Single changes to a nanobody modelled against an ascorbate-specific EIIA component

The target was the ascorbate-specific PTS system EIIA component from Lacrimispora.

Target sequence: MSIINEKCIALRLDASDAQEGIVKAGQVLLQEGYIRQEYIDAMLKNFEKNGPYFAIAPGFAMPHARPEDGVIQSGISLITLKTPVPFGSSNDPVKLIMALATSSDNEHLEFMTKIAGILGKEQVIERLYQCMTADEAMSIINND

Starting nanobody, numbered sequentially rather than by an antibody scheme: EVQLVESGGGLVQAGGSLRLSCVASGIDEYALFQAWYRQPPGNERDWVATIFIGGINLADSVKGRFTVSRDNAKNTLYLQMNSLEPEDTATYYCWDGFGDIWGQGTLVTVSS

This is the structural model for those sequences.
């Protein structure tokens, strides 16, 4: 089963800063019915309060909040940024953002484990960043 | 129940080094996502470093001076602090990202 819905992939977006990147990654989930607006607000508040701890690999960030912060169903978005932006960490600049929404602690762990598996693939962040279509990105995430 | 216990804090002169440890108990086979935070006297808690299954991230203020690592066999998270400055004086906390659990903290004082 695919970890990500093809409709939750948006490539080569513009964002002027980390906050706009988080908003756009969350808007993909919002538009597809995975989250409510308050989840995006919670991810922004979390970033402002707790720093960029979720920028966990070079060029990559995984913003998220708690299930009770407005998750409708579990899902992940993937966006890439035409111009990478700083989040304020040693992994800057960030060019690939996966917003993570999970409806329970068990699913949170499951999705984090799958993301870790994806990040373990050779050169995966750069390969995903070079994608021009959602199908290319899906192939890298799910199969190859 | 999961508990986090920090150790290794103390008084050190500027330019010196310290290694902090955070031991997790209560079995945490999913300790994939952990971090260090610090709270300077009279200030808010600030993010210092994150470790996520083989990847690390450091705050700009400590990049090049601090490193984070984990010994999975000992279920222990480490923060190696080199080239310490008085501005690094703080209580250092470890944090587990799955349970949203904090340790009690260990005090680091860097004298000039």
């Amino acid at each position: 089963m695919s970890i990500i819905n093809e409709k939750c992939i948006a490539l080569r977006l513009d964002a002027s800063d980390a906050q706009e990147g988080i908003v756009k990654a969350g808007q993909v989930l919002l538009q597809e019915g995975y989250i409510r607006q308050e989840y995006i607000d919670a991810m922004l508040k979390n970033f402002e309060k707790n720093g960029p701890y979720f920028a966990i690999a070079p060029g990559f960030a995984m913003p998220h909040a708690r299930p009770e912060d407005g998750v409708i169903q579990s899902g992940i978005s993937l966006i890439t940024l035409k111009t990478p932006v700083p989040f304020g960490s040693s992994n800057d600049p960030v060019k690939l953002i996966m917003a993570l929404a999970t409806s329970s602690d068990n699913e949170h762990l499951e999705f984090m484990t799958k993301i870790a598996g994806i990040l373990g693939k050779e050169q995966v962040i750069e390969r995903l960043y070079q994608c021009m279509t959602a199908d290319e990105a899906m192939s890298i995430i799910n199969n190859d | 129940e999961v508990q986090l216990v920090e150790s290794g804090g103390g008084l050190v002169q500027a330019g010196g080094s310290l290694r902090l440890s955070c031991v997790a108990s209560g079995i945490d086979e999913y300790a994939l996502f952990q971090a260090w935070y610090r709270q300077p006297p009279g200030n808010e808690r600030d993010w210092v470093a994150t470790i996520f299954i083989g990847g690390i991230n450091l705050a700009d203020s400590v990049k090049g001076r601090f490193t984070v690592s984990r010994d999975n066999a000992k279920n222990t998270l480490y923060l190696q602090m080199n080239s310490l400055e008085p501005e690094d004086t703080a209580t250092y906390y470890c944090w587990d990202g799955f349970g949203d659990i904090w340790g009690q903290g260990t005090l680091v004082t860097v004298s000039s």

All structures were computed, and each effect reflects how favorable a predicted interface appeared, not a measurement.

The first trial made the change Gly97Pro in the nanobody's CDR3, where glycine only grazed target His108. The predicted effect was positive. Proline rested against target Tyr53, while nanobody Trp95 gained contact with target Asn50 and nanobody Phe98 formed a backbone hydrogen bond to target Arg66. Nanobody Asn57 lost its bond to the backbone of target Asn91. The proline ring probably added nonpolar contact and stiffened the loop. This became the best design so far, the basis and comparison for each new trial until replaced.

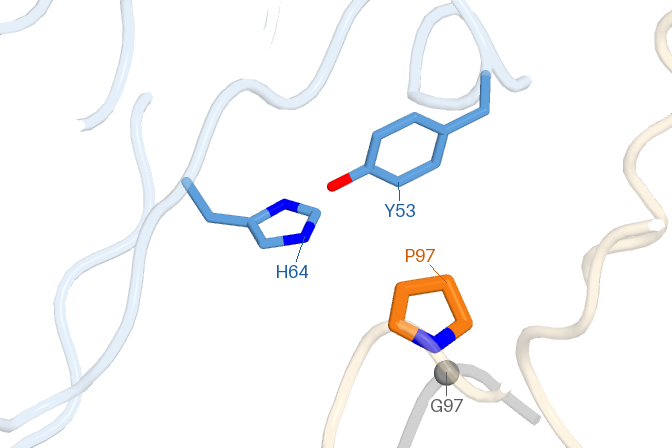
Gly97Pro near target Tyr53 and His64, with the old side chain in gray, the new one in orange and target residues in blue. In every panel, a dashed line is a polar contact in that particular model; a bond that most other predictions lack is treated as absent in the text.

Phe98Tyr added a hydroxyl to a CDR3 ring that lay against Asp105 and His108 in a target helix, at a residue whose backbone bonded to target Arg66. This had a negative predicted effect and was dropped. Tyrosine kept both helix contacts and hydrogen-bonded to Asp105, but the Arg66 bond disappeared. The new bond apparently did not repay that loss.

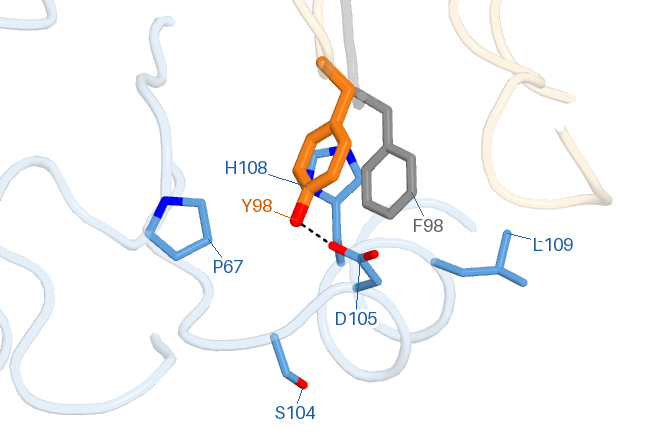
Phe98Tyr near target Asp105, His108 and Leu109.

Leu58Phe altered a CDR2 residue that hydrogen-bonded through its backbone to Ser90 in a target loop. The predicted effect was negative, so leucine stayed. Phenylalanine made the same bonds and added no contact, leaving the decline unexplained by the contacts.

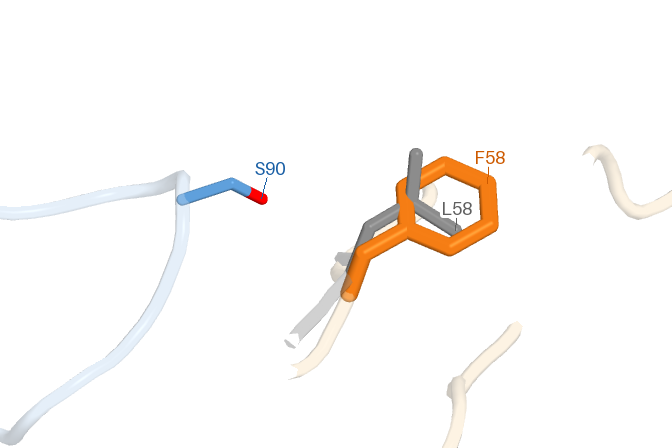
Leu58Phe beside target Ser90.

In CDR1, Phe33Val replaced a ring that touched target Tyr53, Phe54, Ile56, Met62, His64 and Met112. A strongly negative effect was predicted, and the change was discarded. Valine retained only a faint contact with Met112. Although hydrophobic, it was probably too short to fill this largely nonpolar pocket between the target's loops and helix.

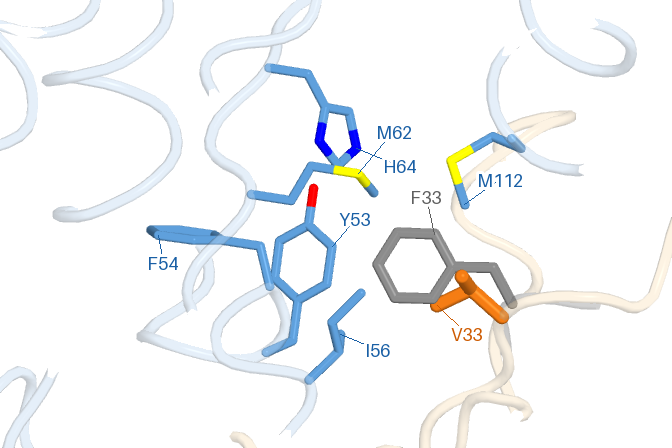
Phe33Val among target Tyr53, Phe54, Ile56, Met62, His64 and Met112.

Asn57Gly removed a CDR2 side chain that hydrogen-bonded to target Ser89 and Ser90 and to the backbone of Pro52, Ala55 and Ser90, and also touched Asn91. The predicted effect was positive, and the change joined Gly97Pro in the best design so far. Glycine only brushed target Ala55, Ser89, Ser90 and Asn91, but a backbone hydrogen bond appeared between nanobody Ile56 and target Ile56. Less bulk and a freer backbone may have let CDR2 settle closer, while sparing the cost of stripping water from an amide.

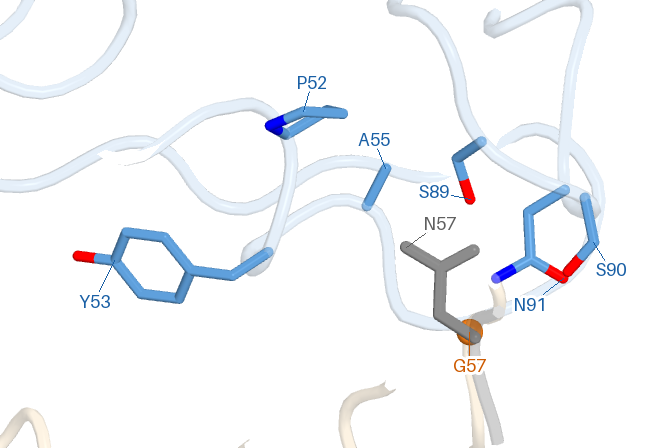
Asn57Gly near target Pro52, Ala55, Ser89, Ser90 and Asn91.

Phe98Asp put a negative charge in place of the CDR3 ring, which in this design touched target Asp105 and His108. The predicted effect was neutral, and the change was not kept. Aspartate contacted and hydrogen-bonded to His108, its backbone bonded to target Arg66, and nanobody Phe52 gained contact with target Met62. These interactions may have offset the loss of the ring.

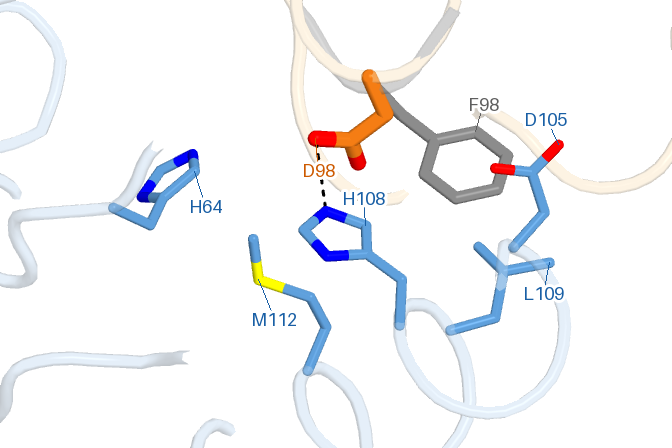
Phe98Asp near target His64, Asp105, His108 and Met112.

Phe33Asp made the same substitution in CDR1, where the ring now met target Tyr53, Phe54, Ile56, His64 and Met112. Here the prediction showed a negative effect, and phenylalanine remained. Aspartate scarcely reached Met112, although nanobody Phe52 picked up target Met62. As with valine, the likely cause was an underfilled pocket.

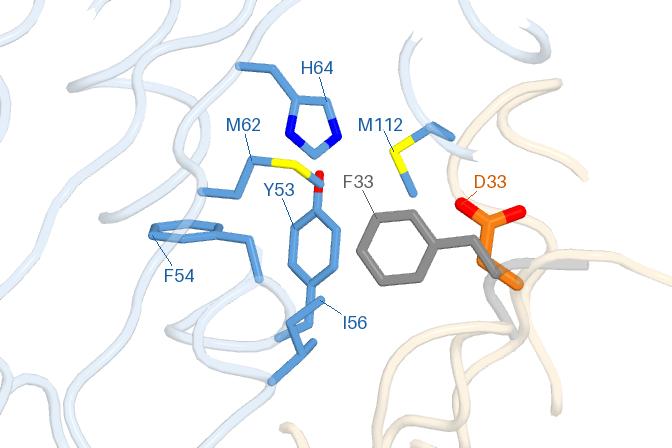
Phe33Asp among target Tyr53, Phe54, Ile56, His64 and Met112.

Ile56Thr changed a CDR2 residue whose backbone hydrogen-bonded to target Ile56 and Asn91. Its predicted effect was negligible, and it was set aside. Threonine preserved both bonds, as might be expected where the main chain does the work and the replacement is similarly branched.

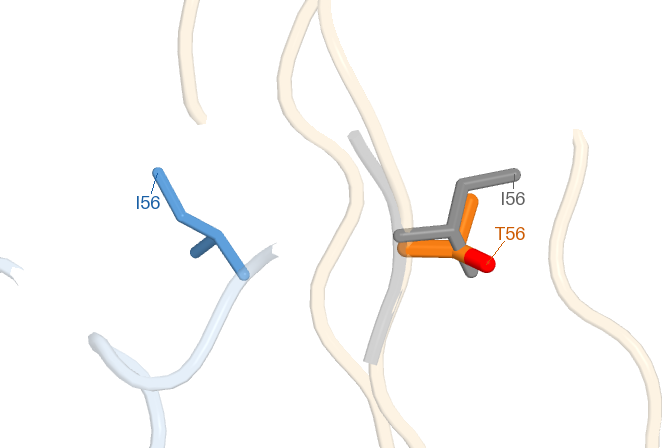
Nanobody Ile56Thr beside target Ile56.

Gly54Trp introduced a large ring at a CDR2 position that only skimmed target Ala57, Ala116 and Leu119. No clear effect was predicted, so glycine stayed. Tryptophan lay against target Ala116 and Gly120. This contact may have been too shallow to outweigh the loss of glycine's flexibility.

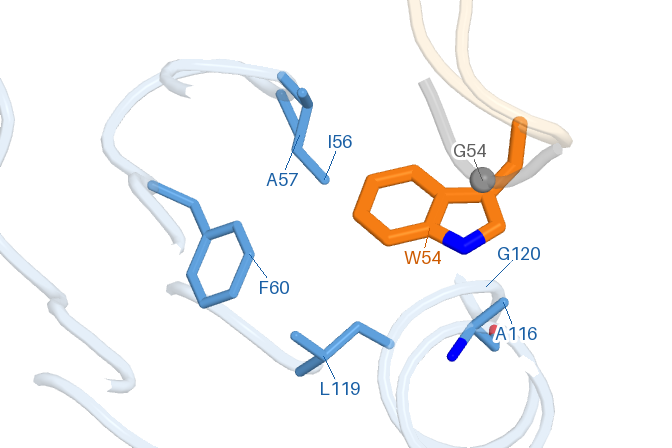
Gly54Trp near target Ala57, Ala116, Leu119 and Gly120.

Phe98His exchanged the CDR3 ring beside target Asp105 and His108 for a smaller, polar one. The predicted effect was neutral, and the best design so far stood. Histidine hydrogen-bonded to Asp105 and still touched His108. Nanobody Thr50 gained contact with target Ile56, while nanobody Phe52 lost target Leu119. The gains and losses appeared to cancel.

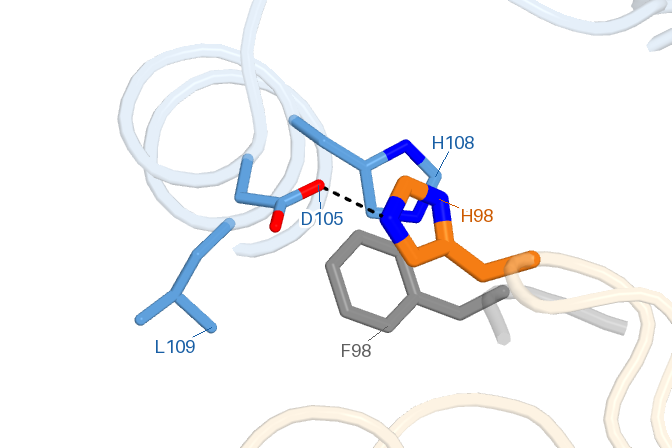
Phe98His near target Asp105, His108 and Leu109.

Phe98Gln placed a flexible amide at the same position, where phenylalanine met target Asp105 and His108. This also proved neutral in the prediction and was not retained. Glutamine lost both contacts, but its backbone bonded to target Arg66, and nanobody Phe52 reached target Met62. The ring's contacts with this partly polar surface thus seemed replaceable.

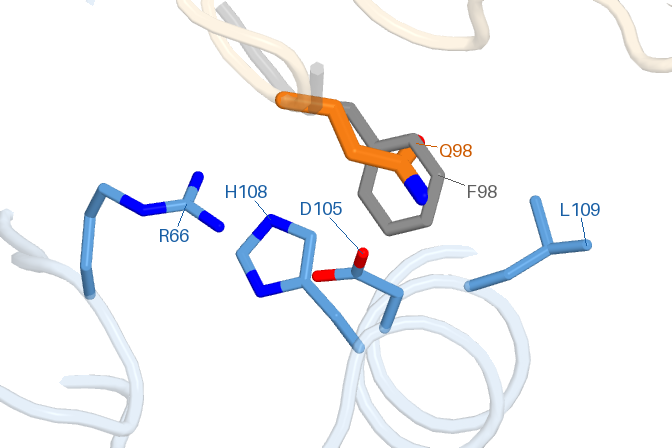
Phe98Gln near target Arg66, Asp105, His108 and Leu109.

Trp95Phe shrank a CDR3 side chain that rested on target Asn50 and Tyr53. The predicted effect was negative, and tryptophan was kept. Phenylalanine lost Tyr53 and made only marginal contact with Asn50, suggesting that the larger indole was needed to span the two.

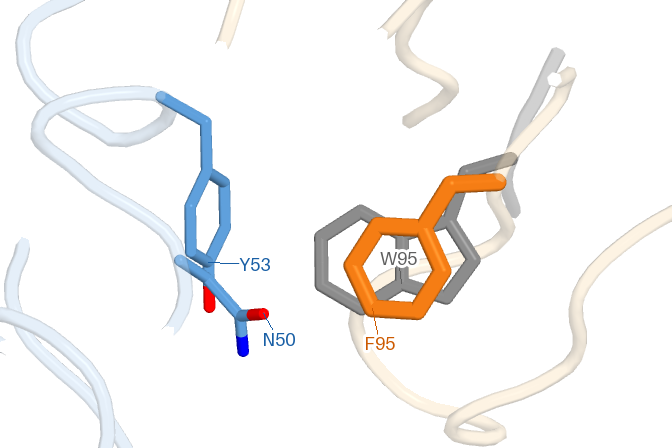
Trp95Phe beside target Asn50 and Tyr53.

Gly54Arg tested a long, positively charged side chain where the CDR2 glycine lightly touched target Ala57, Ala116 and Leu119. With a neutral predicted effect, it was not carried forward. Arginine made no consistent contact with the target. That nonpolar patch offered it no charged partner, and it probably stayed in solvent.

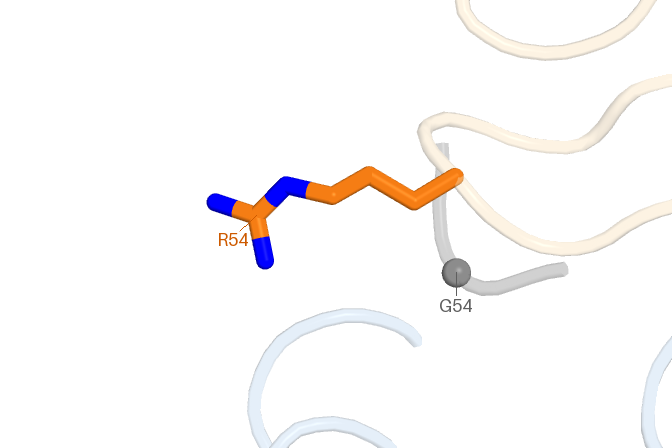
Gly54Arg, with the old nanobody laid onto the new pose and no target residue close enough to be drawn.

Phe98Tyr was tried again, now with Asn57Gly present and phenylalanine touching target Asp105 and His108. This time the predicted effect was neutral, and phenylalanine stayed. Tyrosine kept both contacts and hydrogen-bonded to the Asp105 backbone, while its own backbone bonded to target Arg66. Having the Arg66 bond may explain why the earlier penalty did not recur, though the hydroxyl again brought no net gain.

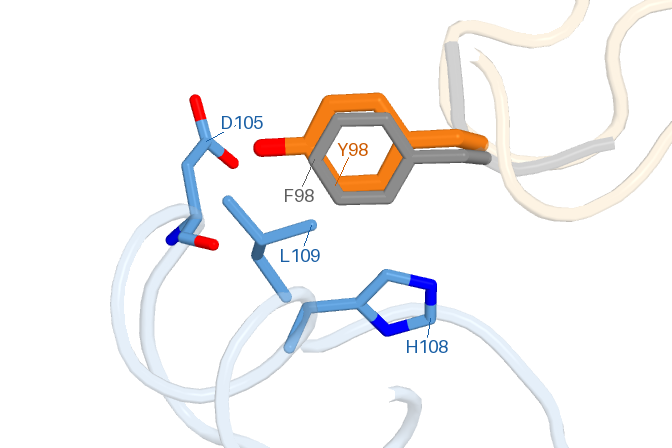
Phe98Tyr beside target Asp105, His108 and Leu109, in the design carrying Asn57Gly.

Gly55Phe added a ring at a CDR2 position that had only slight contact with target Ile56. A positive effect was predicted, making this the best design so far. Phenylalanine lay against target Ala57 and Leu119, bridging a loop and a helix. Covering this nonpolar surface evidently outweighed the accompanying loss of the backbone bond between nanobody Ile56 and target Ile56.

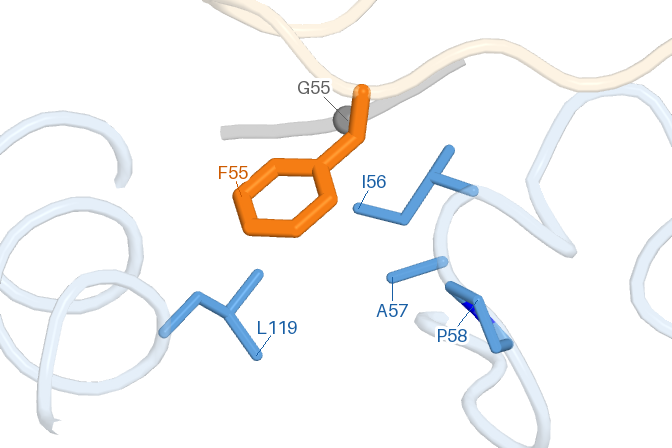
Gly55Phe near target Ile56, Ala57, Pro58 and Leu119.

Leu32Ile shifted the branch point of a CDR1 side chain that touched target Leu109. The predicted effect was negligible, and leucine remained. Isoleucine contacted target Met112 instead, apparently trading one hydrophobic contact on the helix for a comparable one.

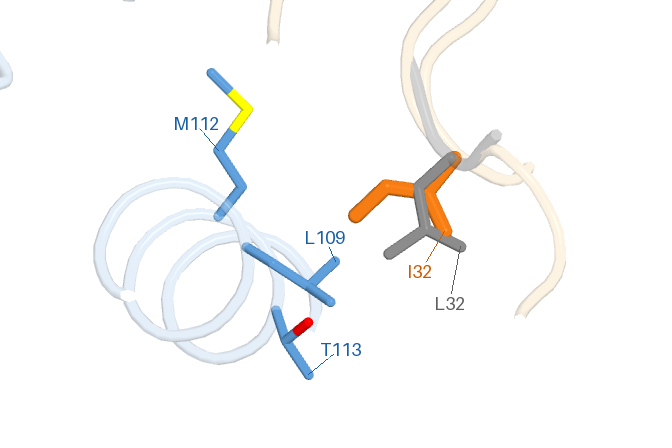
Leu32Ile near target Leu109, Met112 and Thr113.

Phe55Ile substituted an aliphatic side chain for the CDR2 ring spanning target Ala57 and Leu119. The predicted effect was negative, so the ring was kept. Isoleucine held on to Ala57 but no longer reached Leu119, which suggested that reach mattered here as well as hydrophobicity.

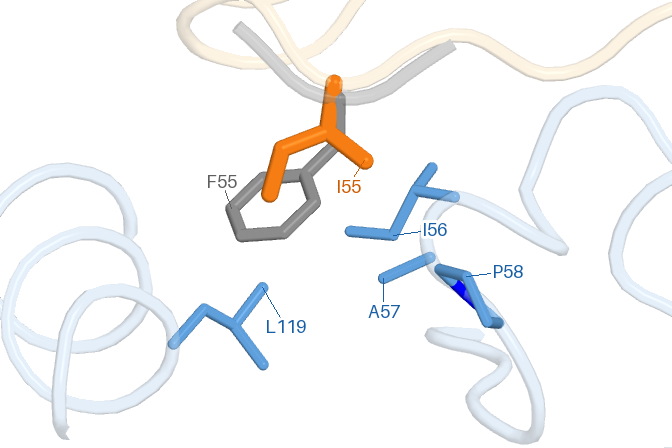
Phe55Ile near target Ile56, Ala57, Pro58 and Leu119.

Leu58Asp introduced a charge at the CDR2 residue whose backbone bonded to target Ser90. No appreciable effect was predicted, and the change was not adopted. The backbone bonds persisted, although Lys63 in the nanobody framework lost contact with Ser90. The position seemed to act mainly through its main chain, accepting leucine or aspartate more readily than the bulkier phenylalanine.

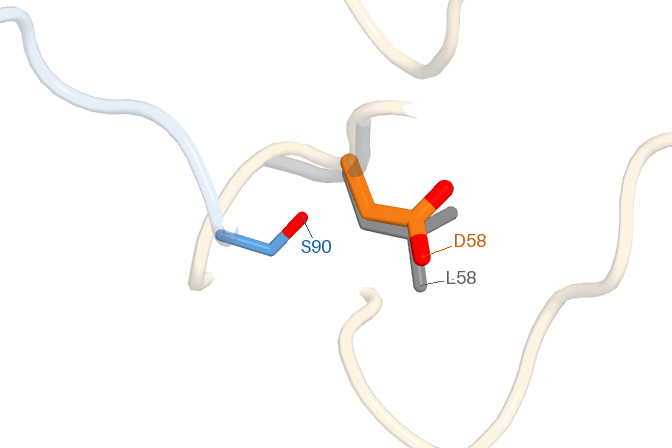
Leu58Asp beside target Ser90.

The best design overall carried Gly55Phe/Asn57Gly/Gly97Pro. Their combined predicted effect relative to the starting nanobody was strongly positive, and the interface was modelled with confidence.

Final sequence: EVQLVESGGGLVQAGGSLRLSCVASGIDEYALFQAWYRQPPGNERDWVATIFIGFIGLADSVKGRFTVSRDNAKNTLYLQMNSLEPEDTATYYCWDPFGDIWGQGTLVTVSS

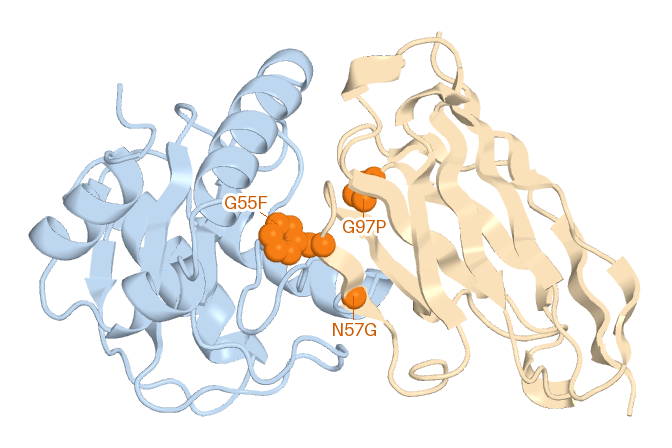
The final complex, with the target in pale blue, the nanobody in pale orange and the side chains that differ from the start as orange spheres.

Taken together, the predictions favored a binder that covered target Tyr53 and the nonpolar surface around it. They favored phenylalanine at nanobody position 33, in the pocket lined by target Tyr53, Ile56, Met62, His64 and Met112, tryptophan at 95 across target Asn50 and Tyr53, and proline at 97 against that same tyrosine. In CDR2 they favored a ring at 55 long enough to reach target Leu119, and glycine over asparagine at 57. Nanobody Tyr37, Trp47 and Thr50 also met the target stretch from Asn50 to Tyr53, and nanobody Phe52 and Ile53 met the helix around target Ala116, but none of these was varied.

Nanobody positions 56 and 58 contributed backbone hydrogen bonds to target Asn91 and Ser90 and accepted the small polar side chains tried. Positions 32, 54 and 98 tolerated substitution without predicted gain. The changes to avoid, according to the predictions, were smaller side chains at 33, 55 and 95, and a bulky ring at 58. Added side-chain hydrogen bonds to target Asp105 or His108 brought no predicted benefit, and tyrosine at 98 was unfavorable in one of the two designs in which it was tried.